# Nanobody variants against a DUF3841 domain-containing protein

The target is a DUF3841 domain-containing protein from Limosilactobacillus fermentum.

Target sequence: MATPIWAWYWMNFQHRRPDFRMDRDFDDQVCMEIEIDEAQILLSDFENWHFVLNDWYLAKVSNEDDWNRQEAWFDQLPAARQTRVKERSWQQIFDITPAHGDWTRKGDCVQGCFWQLNRNQVRRAWRLRKGKRMVELGVPTLSK

Starting nanobody, numbered sequentially along the chain: EVQLVESGGGLVQAGGSLRLSCVASGIKFHYGYTAWYRQPPGNERDWVATIVRRNTAYADSVKGRFTVSRDNAKNTLYLQMNSLEPEDTATYYCWDLRHNIWGQGTLVTVSS

All structures and binding effects here are computed rather than measured, and they may be mistaken.

1. What happens when the nanobody takes the swaps N55V and R98E? In the starting design, our first incumbent, N55 in CDR2 rests against the target's W56, while R98 in CDR3 forms a salt bridge with the target's E47 and lies along its R105. The pair is expected to hurt. The variant cannot be placed reliably on the target, so its contacts are unknown. A glutamate facing E47 would turn attraction into repulsion, a plausible cause, though N55V may contribute too.

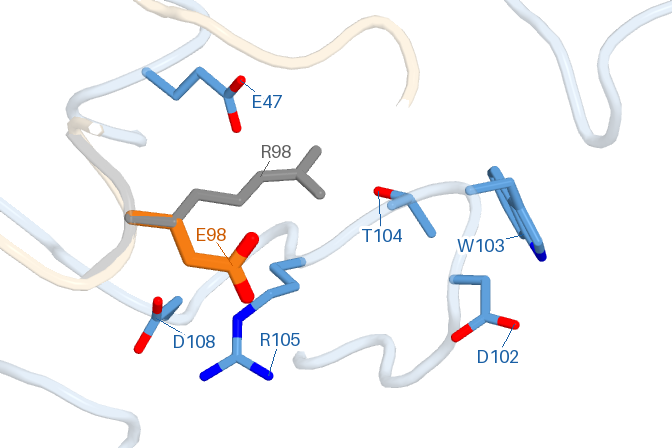
R98E, laid onto the incumbent's pose, near target residues E47, R105 and D108, with the old side chain gray, the new one orange and the target's residues blue. Dashes in these pictures mark polar contacts in a single prediction; only those that persist from model to model count as bonds in the text.

2. How do K28T and L97K fare together? K28 in CDR1 has no lasting contact with the target, and L97 in CDR3 sits against the target's F46 and E47. This variant comes out behind in the prediction, with no dependable binding geometry. Lysine might seem a good partner for E47, but it would also put a charge against the ring of F46. That is the likelier problem, given how little K28 touches.

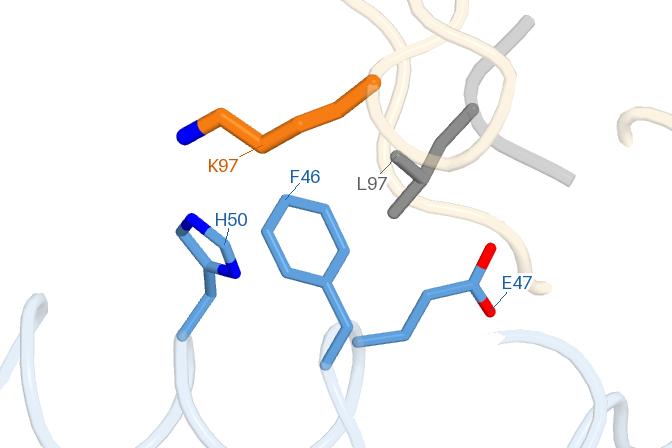
L97K beside the target's F46, E47 and H50.

3. What follows from R53P and N55S, both in CDR2? R53 lies against the target's F51 and W67 and hydrogen-bonds to the backbone of its A59, while N55 touches the target's W56. The predicted effect is strongly negative, and the position of the nanobody becomes uncertain. Arginine can lay its long chain and flat tip against aromatic rings while donating a hydrogen bond. Proline has neither that reach nor that donor, and it constrains the loop, which may explain much of the loss.

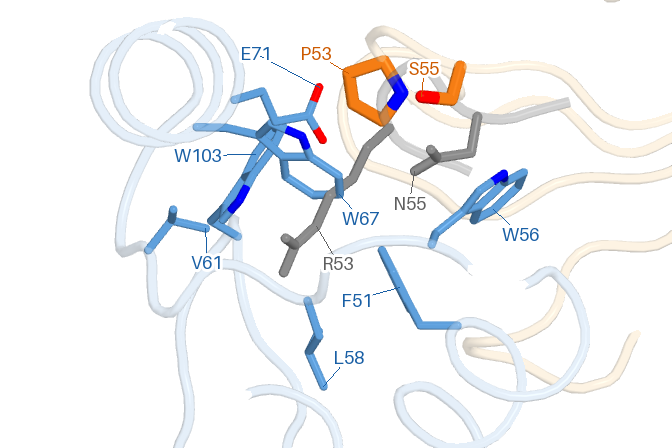
R53P and N55S with target residues including F51, W56 and W67.

4. Where do H30G and R53G leave the design? H30 in CDR1 only grazes the target's D102, whereas R53 reaches its F51, W67 and A59. The variant falls behind in the prediction and yields no trustworthy complex. Glycine removes both side chains and loosens both loops. R53 has more contacts to lose, so it is the stronger suspect.

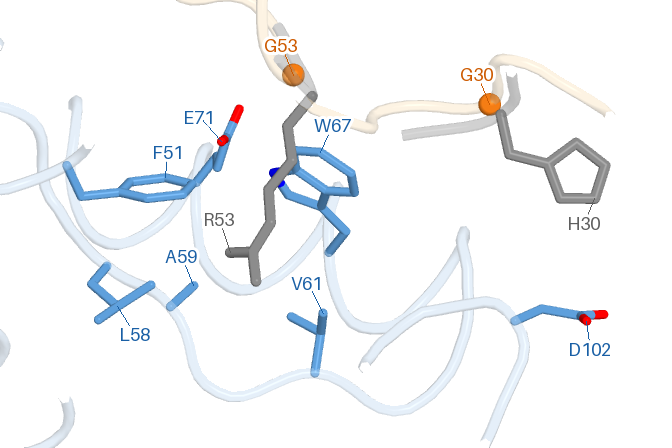
R53G and H30G with the target's F51, A59, W67 and D102.

5. What is the effect of Y31F with V52P? Y31 in CDR1 hydrogen-bonds to the target's E64 and leans on its W67, and V52 in CDR2 nestles against the target's F51 and W56. These swaps are expected to hurt, and no clear arrangement on the target emerges. Phenylalanine lacks the hydroxyl for the bond to E64, while proline could distort CDR2 where it meets the aromatic rings. Either could be responsible.

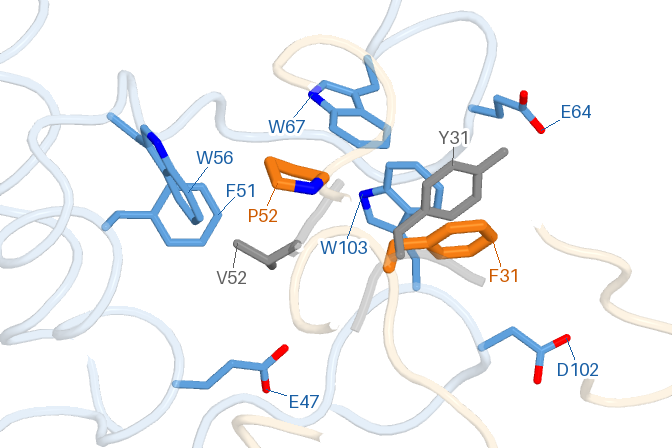
Y31F and V52P among the target's F51, W56, E64 and W67.

6. How does the nanobody respond to tyrosines at two positions, R53Y and L97Y? R53 contacts the target's F51, W67 and A59, and L97 its F46 and E47. The predicted effect is negative, leaving the binding mode unresolved. Aromatic neighbours do not guarantee room for another ring. Tyrosine may be too wide or too rigid at either site, and it is unlikely to reproduce arginine's bond to A59.

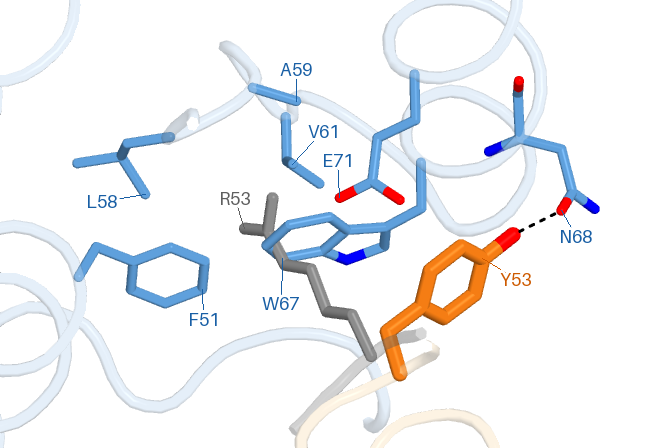
R53Y near the target's F51, A59 and W67.

7. What do R54Q and T56L do in CDR2? The nanobody's R54 touches the target's E71 and forms a salt bridge with its D75, while T56 just brushes the target's W56. The prediction is essentially unchanged, so the incumbent stays. Q54 keeps the contact with E71 but loses the salt bridge, and L56 remains marginal. Elsewhere, the nanobody's Y33 gains a hydrogen bond to the target's N54, its T50 meets the target's W56, and its R53 leaves F51. Either the bridge to D75 is worth little or these shifts offset its loss.

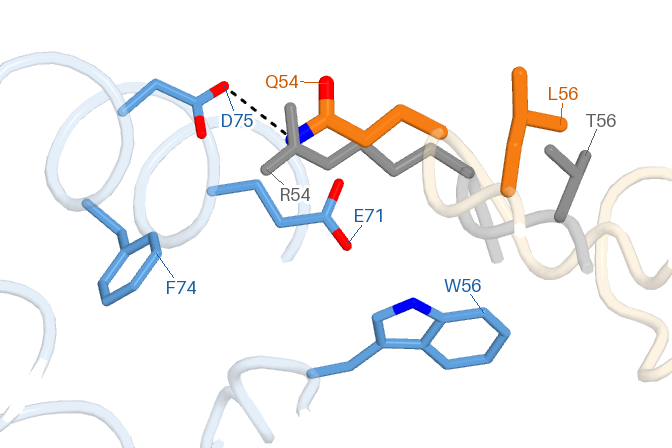
R54Q and T56L with the target's W56, E71 and D75.

8. How do the conservative swaps V52I and R54K compare with the incumbent? V52 sits against the target's F51 and W56, and R54 reaches toward its E71 and D75. The variant comes out ahead in the prediction and becomes the incumbent, with both swaps carried forward. I52 adds the target's H50 to valine's contacts, and K54 moves over to the target's W67. The nanobody's H30 now hydrogen-bonds to D102 and its R53 reaches W103, although its R45 comes close to the target's like-charged R24. Fuller packing against the aromatic surface probably helps, but the credit cannot be divided between the swaps.

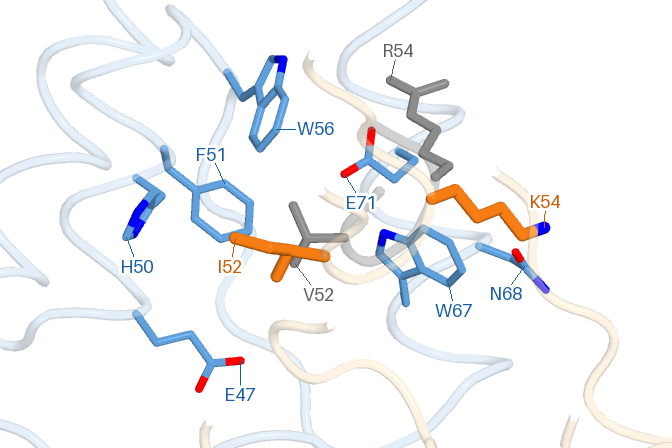
V52I and R54K with the target's H50, F51, W56, W67 and E71.

9. What about R53D with N100L? R53 now touches the target's F51, W67 and W103 and keeps its bond to A59, while N100 in CDR3 has only slight contact with the target's N12. The pair is expected to hurt badly, and the nanobody finds no well-defined position. Aspartate is short, negative and unable to donate a hydrogen bond to a backbone carbonyl. It probably suits this aromatic site poorly, although N100L is not tested alone.

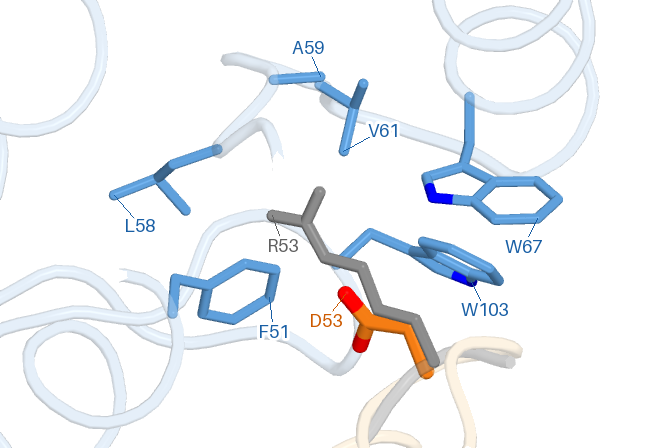
R53D with the target's F51, A59, W67 and W103.

10. What comes of G32Y and R98F? G32 in CDR1 scarcely reaches the target's E47. R98 forms a salt bridge with E47, lies along R105 and, in this incumbent, hydrogen-bonds to the backbone of the target's G101 and D102. The predicted effect is positive, and both swaps pass into a new incumbent. Y32 takes over the bond to G101 and spreads across the target's D102, W103, T104 and R105. F98 fits against the target's E47, R105, D108 and C109, while its backbone hydrogen-bonds to N12. The nanobody's R53 also gains V61, and its R45 no longer crowds R24. Together, the rings seem to cover enough surface to outweigh the lost salt bridge.

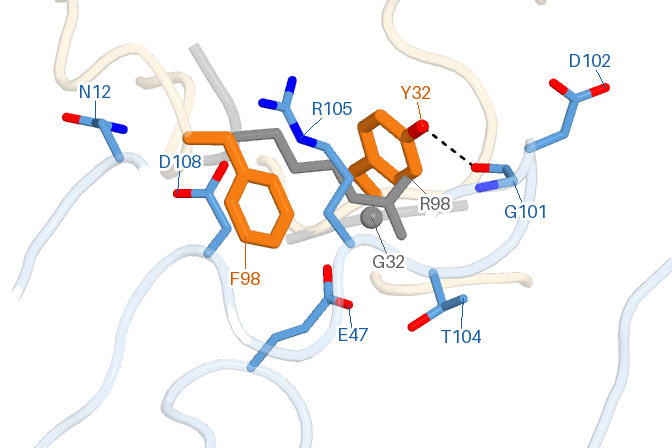
R98F and G32Y with the target's N12, E47, G101, D102, R105 and D108.

11. What results from K54R and F98W? K54 now forms a salt bridge with the target's E64 and touches its W67 and W103, while F98 contacts its N12, E47, R105, D108 and C109. The variant comes out far behind in the prediction. Of those partners, W98 keeps only R105 and D108. R54 turns to salt bridges with the target's E71 and D75, the nanobody's Y31 returns to E64 and W67, and its R53 loses V61 and W103. Tryptophan may be too large for the site, and arginine may draw CDR2 back toward its earlier arrangement. The added salt bridges do not appear to compensate.

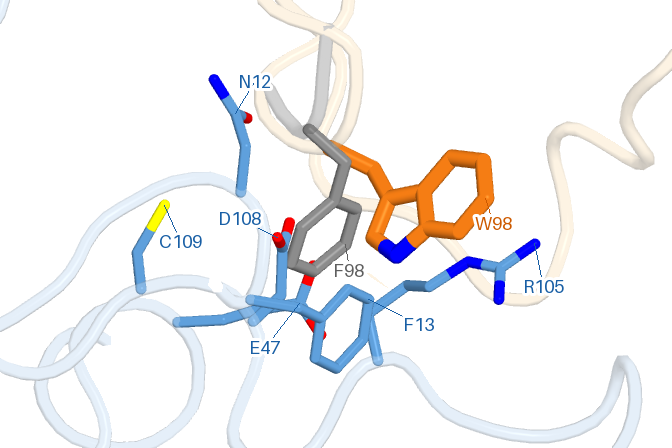
F98W with the target's N12, E47, R105, D108 and C109.

12. How does the design take two asparagines, H30N and L97N? H30 touches and hydrogen-bonds to the target's D102, and L97 now rests against its F46 and C109. The predicted effect is about neutral, and neither swap is kept. N30 still touches D102 but without the hydrogen bond, N97 retains only F46, and the nanobody's Y33 also comes to touch F46. Position 97 apparently tolerates an uncharged side chain near leucine's size, perhaps with help from Y33.

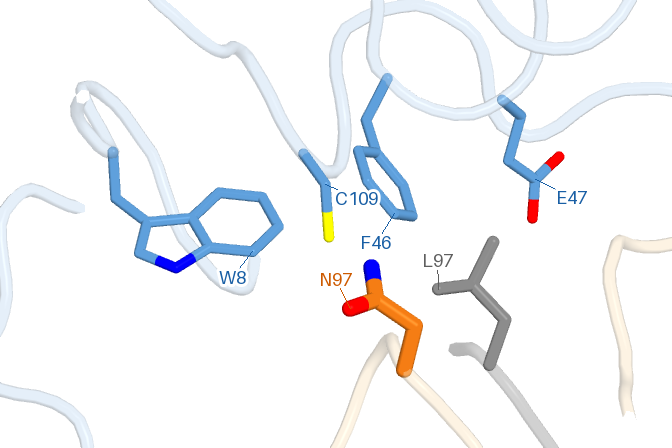
L97N beside the target's F46, E47 and C109.

13. What is the outcome of I52V with R53F? I52 contacts the target's E47, H50, F51 and W56, and R53 lies among its F51, V61, W67 and W103 while bonding to A59. These swaps are expected to hurt considerably, and the computed complex is too uncertain to read. Valine allows a defined interface in the starting design, so suspicion falls mainly on phenylalanine, which offers a ring but no hydrogen bond donor.

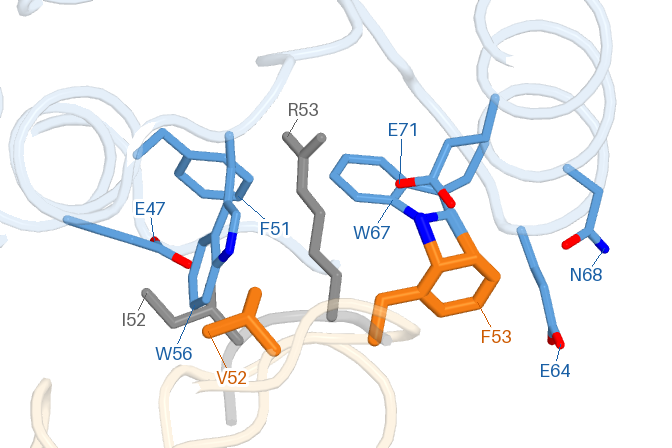
R53F and I52V with the target's E47, F51, W56 and W67.

14. Where does the combination of R53T and L97R land? R53 holds the same aromatic site and its bond to the target's A59, while L97 touches the target's F46 and C109. It lands far behind in the prediction, without a settled placement. Threonine is probably too short to span arginine's site, and R97 would bring a long, charged chain to a largely nonpolar spot. Both may cost something.

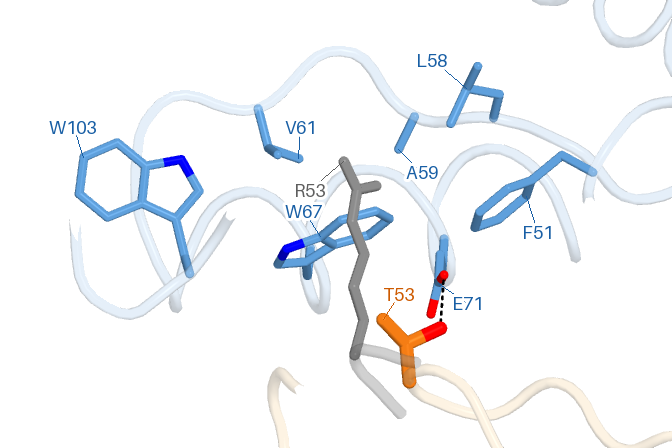
R53T with the target's F51, A59, V61 and W67.

15. What changes with F98Y and N100Q in CDR3? F98 sits against the target's E47, R105, D108 and C109, with its backbone bonded to N12, while N100 has no persistent partner. The pair is expected to help, and both swaps are kept. Y98 preserves phenylalanine's contacts and adds a hydrogen bond to E47, whereas Q100 still makes no lasting contact. The new hydroxyl is the likely source of the gain, though the swaps are not tested separately.

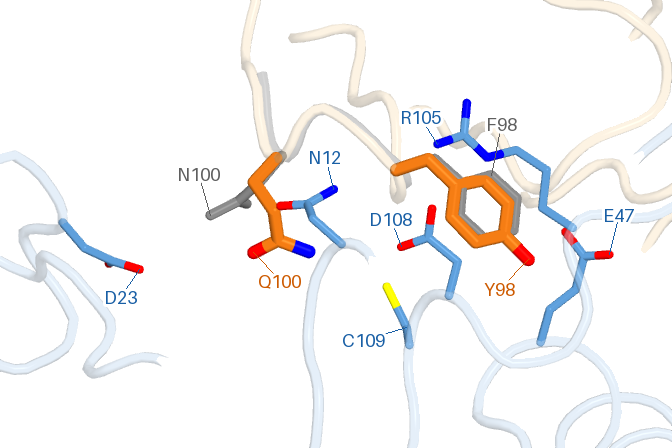
F98Y and N100Q with the target's N12, E47, R105, D108 and C109.

This last variant is the best overall, carrying G32Y, V52I, R54K, R98Y and N100Q. It comes out far ahead of the start in the prediction, with moderate confidence in the modelled interface.

Final sequence: EVQLVESGGGLVQAGGSLRLSCVASGIKFHYYYTAWYRQPPGNERDWVATIIRKNTAYADSVKGRFTVSRDNAKNTLYLQMNSLEPEDTATYYCWDLYHQIWGQGTLVTVSS

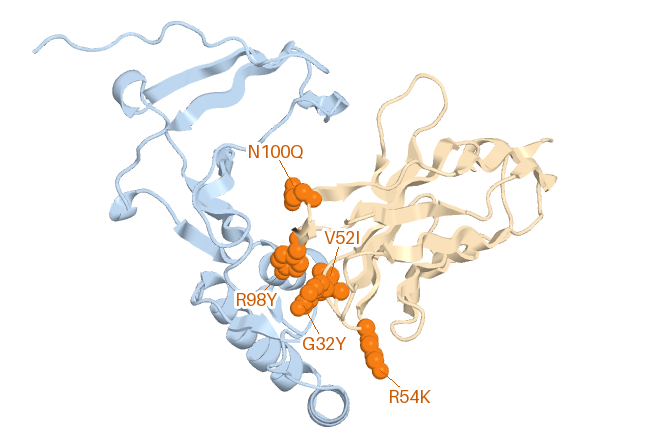
The final complex, with the target pale blue, the nanobody pale orange and the side chains that differ from the start shown as orange spheres.

What does this target want from a binder? Against its aromatic surface of H50, F51, W56, W67 and W103, the predictions favor a branched hydrophobic residue at nanobody position 52, preferably isoleucine, and arginine at 53, which also bonds to the backbone of the target's A59. Every variant that replaces R53 falls behind, though each carries a second swap. Lysine at 54 is favored beside the target's E64 and W67.

Along the target's G101 to C109 stretch, the predictions favor tyrosines at nanobody positions 32 and 98, each combining broad packing with a hydrogen bond, to G101 and E47 respectively. The nanobody's H30 and Y31 support them at D102, and its Y33 covers E47 and H50. Position 97 suits a medium-sized, uncharged side chain against the target's F46.

As far as paired swaps can show, the predictions argue against proline at nanobody positions 52 and 53, lysine, arginine or tyrosine at 97, and glutamate or tryptophan at 98. They favor close fit with well-placed hydrogen bonds over extra salt bridges to the target's E71 and D75.